Client: My target is a DUF3077 domain-containing protein, possibly just one domain of it: MTTDNGKTPLTPGKTRFYQGEGKDAQPLFCIEPGIPCQHAREQASELMDYVRHLTLVGVMDEDPRMVWAAHYLSALAKALMDDAELGMAH

The starting minibinder has 82 residues: EKLIKFNPNALTPEQRERLGERAERLSERLERLEKKIEEGTASSAEKLIVKVIKFLKKIFKVDDDPSEPFQAIAIIFDILND

How does it sit?

Consultant: Every structure and outcome here is a computational prediction about the interface, not a measurement. The binder's short strand and flanking loops pair with the backbone of target Leu28, Cys30 and Glu32. Its second helix lies against target Tyr50 and neighbouring residues, while its third reaches target Phe29 and the helix running through Arg65 and Tyr72.

Client: Take a binder mutant with p.Phe55Leu, p.Leu56Ile and p.Lys61Tyr. Phe55 lies against target Gln43, Glu46, Leu47 and Tyr50, Leu56 grazes target Leu73 and Leu76, and Lys61 forms a salt bridge with target Glu32. Is predicted binding impaired?

Consultant: Yes, it is predicted to be impaired. Ile56 meets target Leu73, but Leu55 reaches only target Leu47 and Tyr50, and the salt bridge disappears. Either loss could matter. The start remains the working design, which each mutant builds on and is compared with.

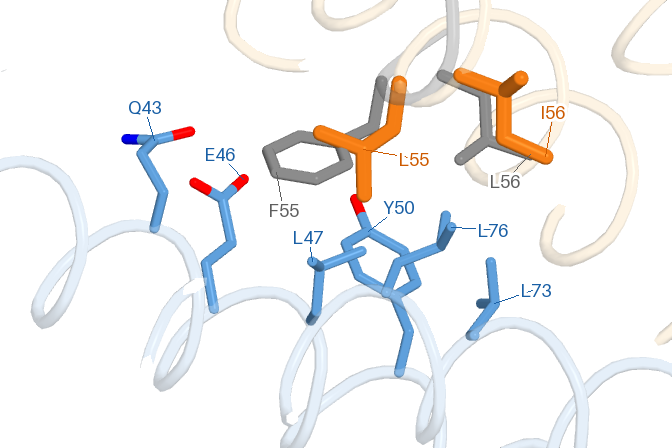
Substitutions p.Phe55Leu and p.Leu56Ile near target Tyr50 and Leu73, with old side chains gray, new ones orange and target residues blue. Dashes in these pictures mark polar contacts in a single prediction; the description keeps to bonds found in a majority of the models.

Client: Classify p.Lys5Leu, p.Leu56Ile and p.Phe77Asp: enhancing, neutral or detrimental? Lys5 pairs through its backbone with target Cys30, Leu56 skims target Leu73, and Phe77 rests on target Ala69.

Consultant: Strongly detrimental, by prediction. Leu5 and Ile56 touch target Glu32 and Leu73 respectively, but Asp77 has no lasting contact, and Lys61 loses its salt bridge. A carboxylate may be poorly suited to this nonpolar patch.

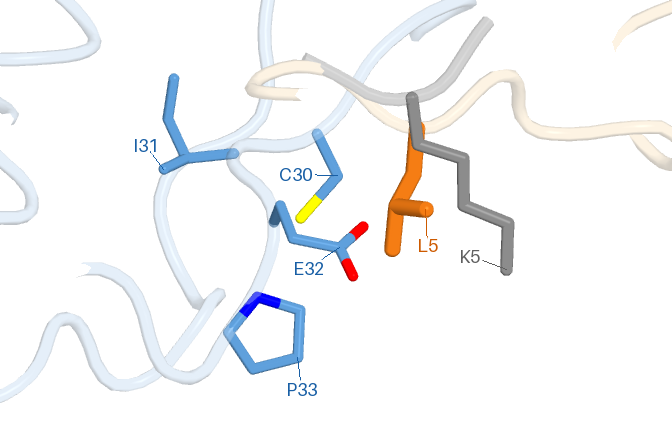
Substitution p.Lys5Leu beside target Cys30 and Glu32.

Client: Is a mutant with p.Leu3Glu, p.Asn7Thr and p.Leu48Met predicted to bind more tightly, and so worth synthesizing? Leu3 touches target Ile35, Gln43 and Leu80; Asn7 hydrogen-bonds to target Gln26, Pro27 and Leu28; Leu48 meets target Tyr50, His53 and Leu54.

Consultant: No, it is expected to bind worse. Glu3 adds a hydrogen bond to target His39, but Thr7 bonds only to target Leu28 and Met48 leaves target Tyr50. Putting a charge among nonpolar neighbours may also cost something.

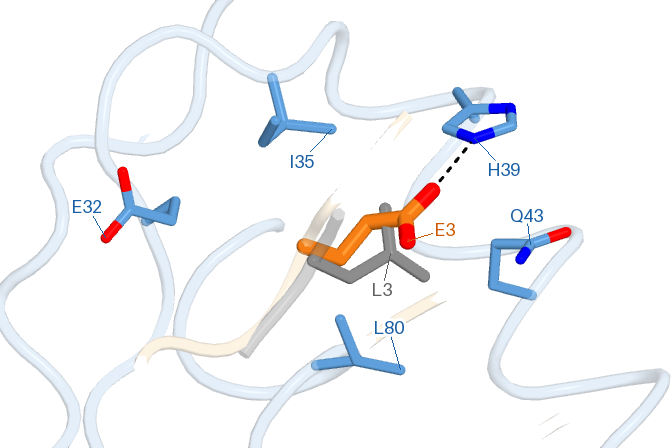
Substitution p.Leu3Glu among target Ile35, His39, Gln43 and Leu80.

Client: Do p.Glu1Asp, p.Leu11Lys, p.Leu48Phe and p.Lys51Gln impair modelled binding? Glu1 hydrogen-bonds to target His39, Leu11 covers target Leu28, and Leu48 and Lys51 both touch target Tyr50.

Consultant: Yes, severely, in the prediction. Phe48 keeps the same partners, but Asp1 and Lys11 disengage and Gln51 only brushes target Tyr50. Several small losses probably add up.

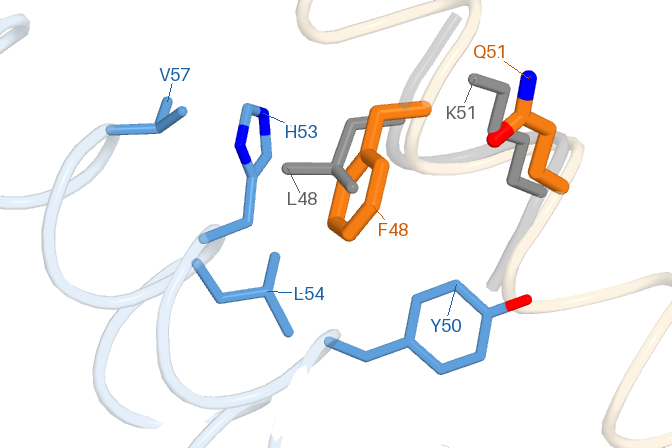
Substitutions p.Leu48Phe and p.Lys51Gln near target Tyr50, His53 and Leu54.

Client: How would you classify p.Lys5Arg, p.Val52Ile, p.Ile76Val and p.Ile79Phe? Lys5 pairs with target Cys30, Val52 touches target Tyr50 and Leu73, and Ile76 contacts target Tyr72, which Ile79 grazes.

Consultant: Predicted to be enhancing, so this becomes the working design. Arg5 forms a salt bridge with target Glu32, Ile52 adds target Leu54, Val76 adds target Leu73, and Phe79 lies across target Arg65, Trp68 and Ala69. Charge pairing and fuller packing plausibly both help, though their shares cannot be separated.

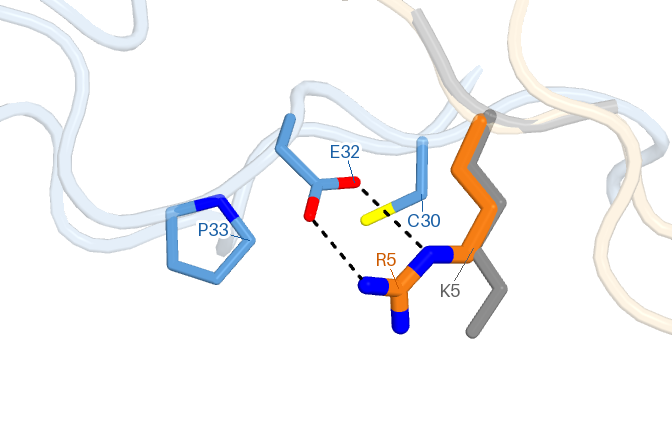
Substitution p.Lys5Arg beside target Cys30 and Glu32.

Client: Would p.Arg5Thr, p.Arg18His, p.Leu48Glu and p.Asp82Asn merit synthesis? Arg5 and Asp82 now form salt bridges with target Glu32 and Arg65, Leu48 touches target His53 and Leu54, and Arg18 makes no contact.

Consultant: No, predicted binding is weaker. Thr5 and Glu48 hydrogen-bond to target Glu32 and His53, but both salt bridges go, as does the packing of position 48 on target Leu54. The new bonds apparently do not compensate.

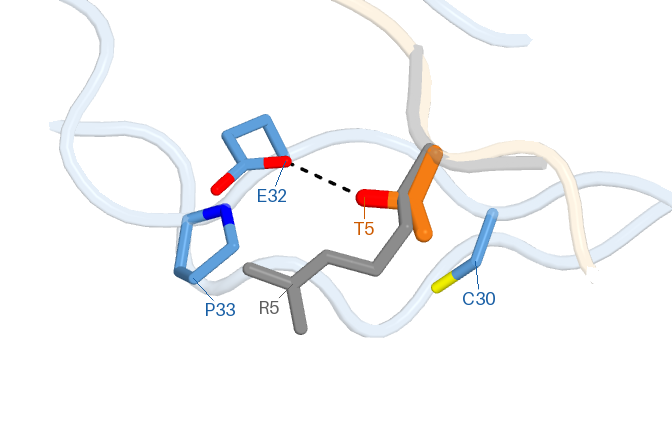
Substitution p.Arg5Thr beside target Cys30 and Glu32.

Client: Is computed binding impaired by p.Lys2Pro, p.Leu3Val, p.Thr12Ser and p.Phe79Pro? Lys2 skims target Glu32 and Ile35, Leu3 touches target Ile35, Gln43 and Leu80, Thr12 is free, and Phe79 meets target Arg65, Trp68 and Ala69.

Consultant: Not at all; predicted binding is enhanced, making this the working design. Val3 keeps its partners, and Pro79 trades target Ala69 for Tyr72. Binder Ile4 gains target Leu80, and Val76 gains target Phe29 and Leu76. Smaller side chains may let the surfaces settle closer.

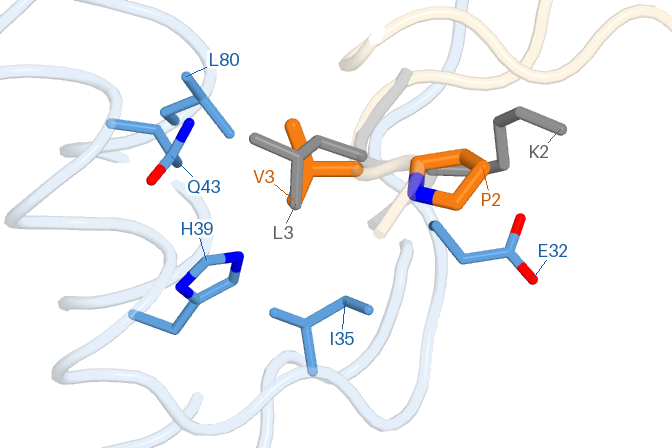
Substitutions p.Leu3Val and p.Lys2Pro near target Glu32, Ile35 and Leu80.

Client: Classify p.Ile4Leu, p.Arg5Phe, p.Leu11Lys and p.Val76Ile. Ile4 and Val76 both touch target Phe29 and Leu76, Arg5 pairs with target Glu32, and Leu11 covers target Leu28.

Consultant: Highly detrimental, as modelled. Leu4 keeps only target Leu76, Phe5 cannot form the salt bridge, Lys11 disengages, and Ile76 shifts to target Tyr72 and Leu73. Losing cover on target Phe29 suggests that shape matters even among similar nonpolar residues.

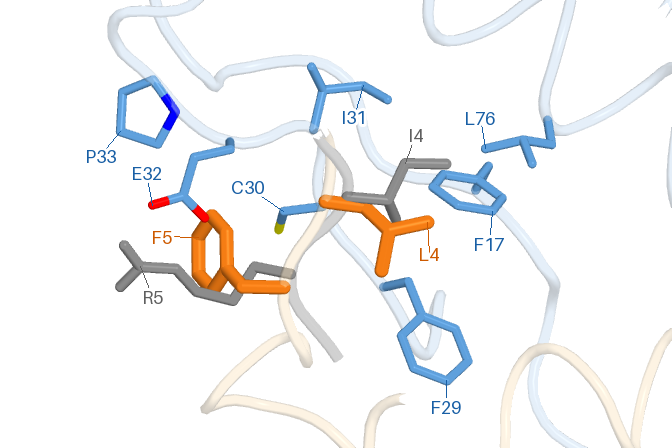
Substitutions p.Ile4Leu and p.Arg5Phe near target Phe29, Glu32 and Leu76.

Client: Are p.Glu68Leu, p.Asn81Leu and p.Asp82Gln worth making? None of these positions holds a lasting contact in the working design.

Consultant: Probably not; predicted binding looks unchanged, so they are left out. The replacements also stay clear of the target, which likely explains it.

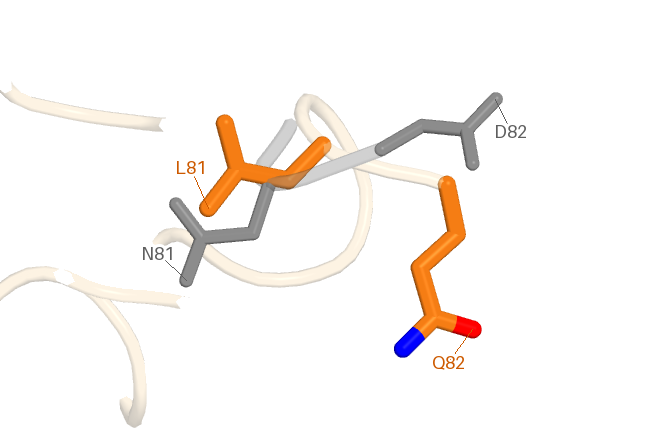
Substitutions p.Asp82Gln and p.Asn81Leu, with no target residue close enough to draw.

Client: Is binding expected to suffer with p.Gln15Glu, p.Asp65Asn and p.Phe77Leu? Gln15 grazes target Glu21, Asp65 is free, and Phe77 rests on target Ala69 and Leu73.

Consultant: No, it is predicted to be preserved, and the working design stays. Leu77 only brushes target Leu73, while binder Leu80 picks up target Ala69. The ring at 77 seems dispensable.

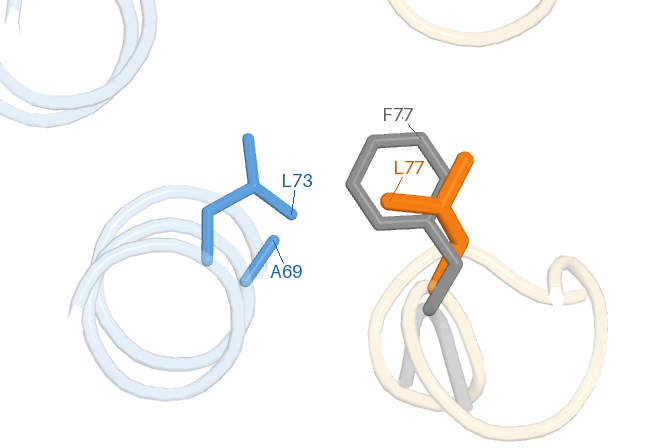
Substitution p.Phe77Leu near target Ala69 and Leu73.

Client: Which class fits p.Phe6Val, p.Asn7Leu, p.Gln15Ser and p.Leu80Glu? Phe6 covers target Leu28 and Phe29, Asn7 pairs with target Leu28, Gln15 grazes target Glu21, and Leu80 skims target Arg65, Met66 and Ala69.

Consultant: Detrimental, by prediction. Leu7 spreads along target Pro27 to Cys30, and Ser15 hydrogen-bonds to target Glu21. However, Val6 loses target Leu28, Glu80 disengages, and binder Val3 and Ile4 shed contacts. Those losses may outweigh the gains.

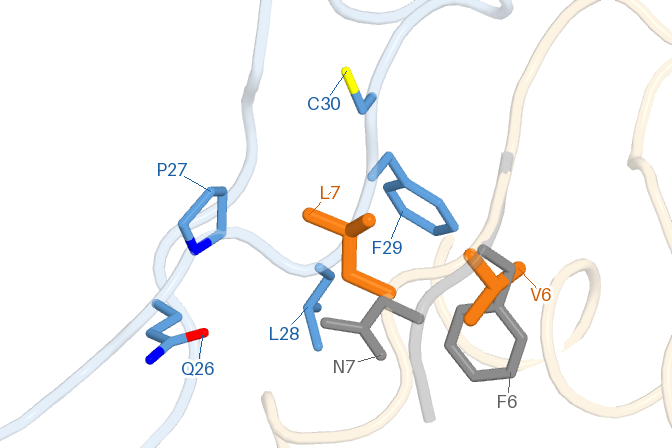
Substitutions p.Asn7Leu and p.Phe6Val along target Gln26 to Cys30.

Client: Should I synthesize p.Asp64Gly with p.Phe77Leu and p.Asp82Gln? Only Phe77 has partners, target Ala69 and Leu73.

Consultant: Probably not; expected binding is about the same, so nothing carries forward. Leu77 grazes both partners and Gln82 brushes target Arg65. Binder Leu80 again takes up target Ala69, perhaps compensating.

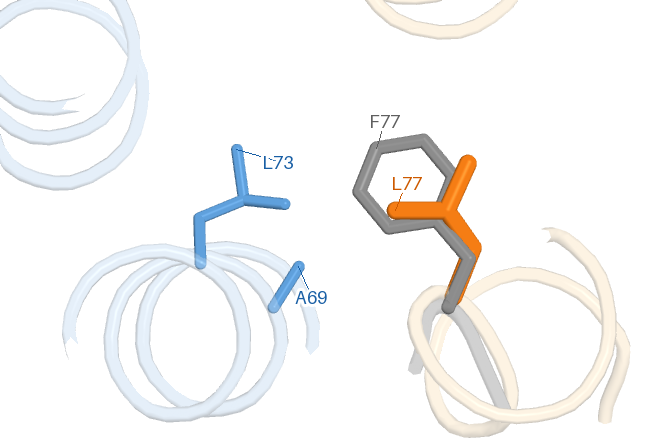
Substitution p.Phe77Leu beside target Ala69 and Leu73.

Client: Do p.Pro2Glu, p.Ile52Val, p.Phe55Tyr and p.Val76Ile weaken modelled binding? Pro2 skims target Glu32 and Ile35, Ile52 touches target Tyr50, Leu54 and Leu73, Phe55 spans target Gln43 to Tyr50, and Val76 meets target Phe29 and Leu76.

Consultant: Yes, the prediction is weaker. Tyr55 adds hydrogen bonds to target Gln43, but Val52 loses target Leu73, and Ile76 touches only target Tyr72. The lost nonpolar packing probably counts for more.

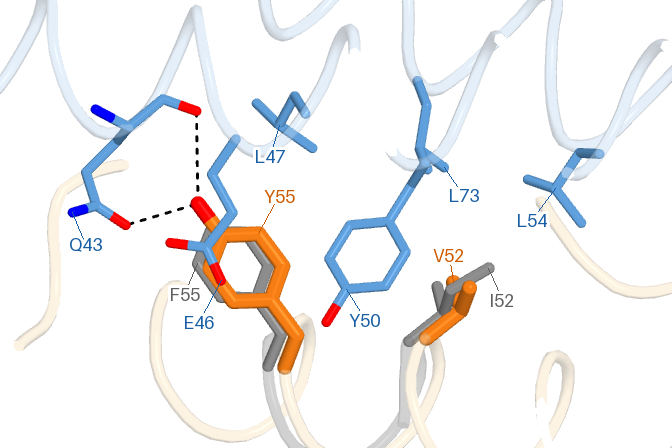
Substitutions p.Phe55Tyr and p.Ile52Val near target Gln43, Tyr50 and Leu73.

Client: Classify p.Arg5Lys, p.Ile52Ala, p.Ile73Phe and p.Val76Leu. Arg5 pairs with target Glu32, Ile52 reaches target Tyr50, Leu54 and Leu73, Ile73 is free, and Val76 touches target Phe29 and Leu76.

Consultant: Predicted to be detrimental. Leu76 keeps its partners and adds target Tyr72, but Ala52 retains only target Tyr50, probably leaving a gap. Lys5 forms no salt bridge, suggesting that arginine's reach matters as well as its charge.

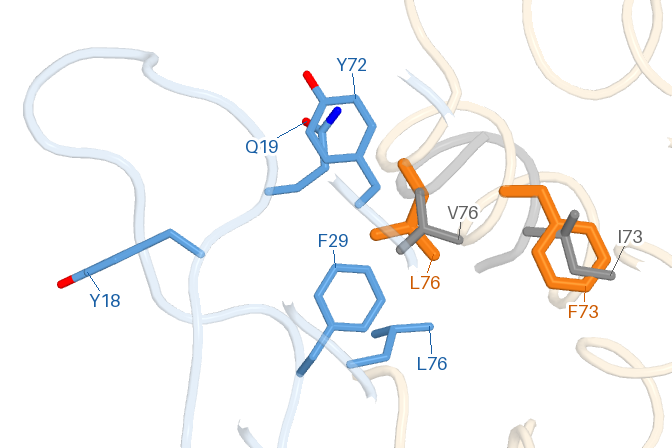
Substitutions p.Val76Leu and p.Ile73Phe near target Phe29, Tyr72 and Leu76.

Client: Is the p.Arg5Phe, p.Ala45Arg, p.Ile75Leu and p.Val76Glu mutant worth making? Arg5 pairs with target Glu32, Ala45 grazes target Val57 and Asp61, and Ile75 and Val76 both touch target Phe29.

Consultant: No, it is expected to bind far worse. Arg45 gains a salt bridge with target Asp63, but Phe5 only lies against the target strand, and Leu75 and Glu76 lose contact. A charge at 76 likely clashes with its nonpolar surroundings.

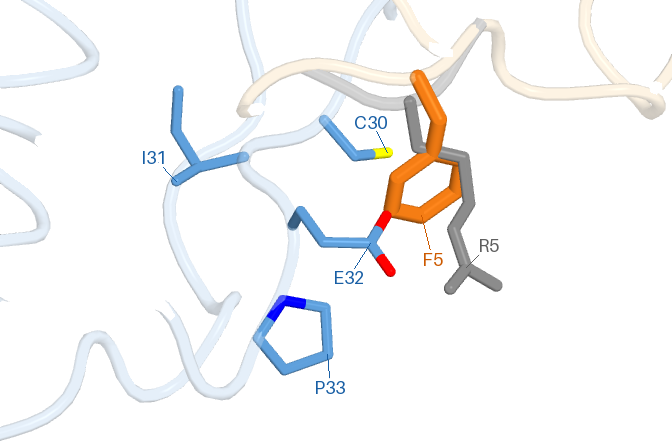
Substitution p.Arg5Phe beside target Cys30, Ile31 and Glu32.

Client: Is predicted binding impaired by p.Phe6Gln, p.Phe55Leu, p.Leu56Gln and p.Ile75Thr? Phe6 and Ile75 touch target Phe29, Phe55 spans target Gln43 to Tyr50, and Leu56 meets target Leu73.

Consultant: Yes, heavily, as modelled. Gln56 hydrogen-bonds to target Tyr72, but Gln6 and Thr75 largely abandon target Phe29, and Leu55 again covers less. Polar side chains seem poor partners for that aromatic ring.

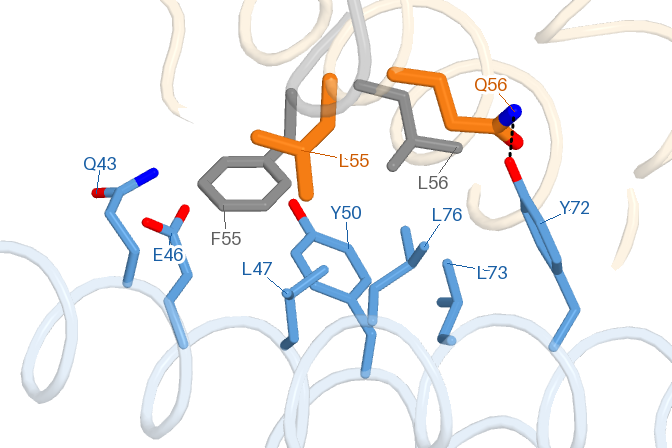
Substitutions p.Phe55Leu and p.Leu56Gln near target Tyr50, Tyr72 and Leu73.

Client: How do you classify p.Asn7Leu, p.Phe77Leu and p.Asp78Gln? Asn7 pairs with target Leu28, Phe77 touches target Ala69 and Leu73, and Asp78 is free.

Consultant: Enhancing, by prediction, and it becomes the working design. Leu7 keeps the backbone bond while covering target Leu28 and Phe29; Leu77 disengages and Gln78 brushes target Tyr72. Since Leu77 appears in two neutral mutants, Leu7 is a plausible contributor. Its earlier setback may reflect the substitutions accompanying it.

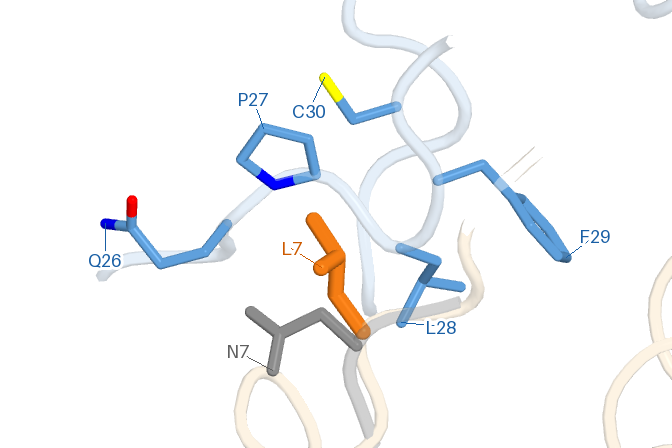
Substitution p.Asn7Leu near target Leu28 and Phe29.

Client: Would p.Leu7Tyr, p.Ala72Tyr, p.Pro79Trp and p.Asn81Asp be worth synthesizing? Leu7 and Ala72 touch target Phe29, Pro79 meets target Arg65, Trp68, Ala69 and Tyr72, and Asn81 is free.

Consultant: No, predicted binding is much worse. Tyr7 trades target Phe29 for Cys30, binder Tyr72 only grazes target Phe29, and Trp79 gains target Met66 but loses target Trp68 and Tyr72. Together these large rings may crowd the interface.

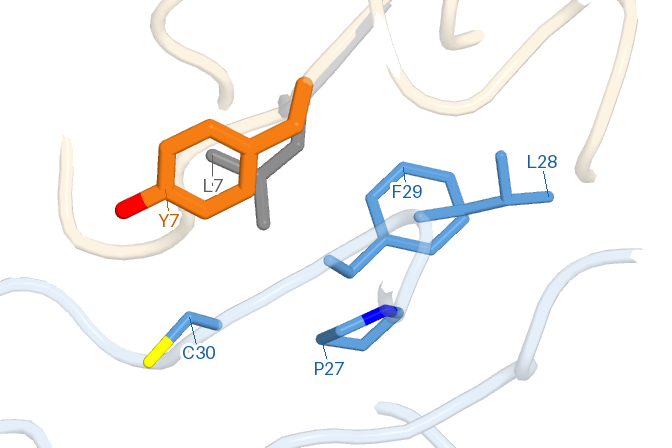
Substitution p.Leu7Tyr along target Pro27 to Cys30.

Client: Which design comes out best overall?

Consultant: The working design that adds p.Asn7Leu, p.Phe77Leu and p.Asp78Gln has a confidently modelled interface and is predicted to bind far better than the start: EPVIRFLPNALSPEQRERLGERAERLSERLERLEKKIEEGTASSAEKLIVKIIKFLKKIFKVDDDPSEPFQAIAIVLQPLND

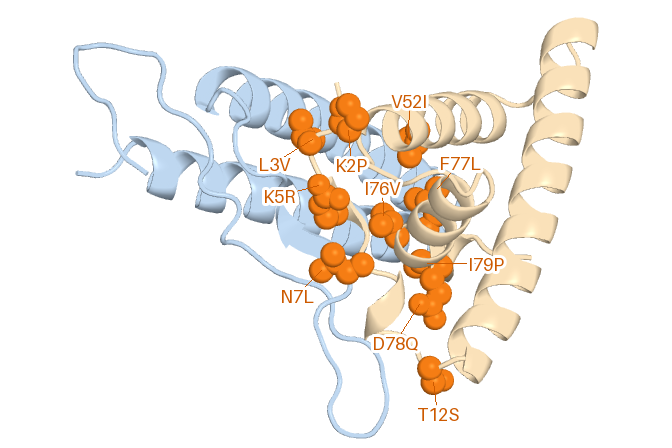
The final complex, with the target pale blue, the binder pale orange and side chains differing from the start as orange spheres.

Client: What does this target want from a binder?

Consultant: Substitutions come in groups, so individual preferences are inferences. The predictions favor backbone pairing along target Leu28 to Glu32, with binder Arg5 supplying a salt bridge to target Glu32. They favor nonpolar cover for target Leu28 and Phe29 from binder Ile4, Phe6, Leu7, Leu11, Ile75 and Val76, with a small Ala72 alongside.

Around target Tyr50, they favor binder Leu48, Ile52 and an aromatic Phe55. Against target Trp68 and Tyr72, compact Pro79 does well, while binder positions 68, 81 and 82 appear tolerant.

The predictions argue against charges at binder positions 11, 76, 77 and 80, shrinking position 52, and crowding large rings around target Phe29. An extra hydrogen bond or salt bridge is not predicted to rescue a mutant that gives up this nonpolar packing.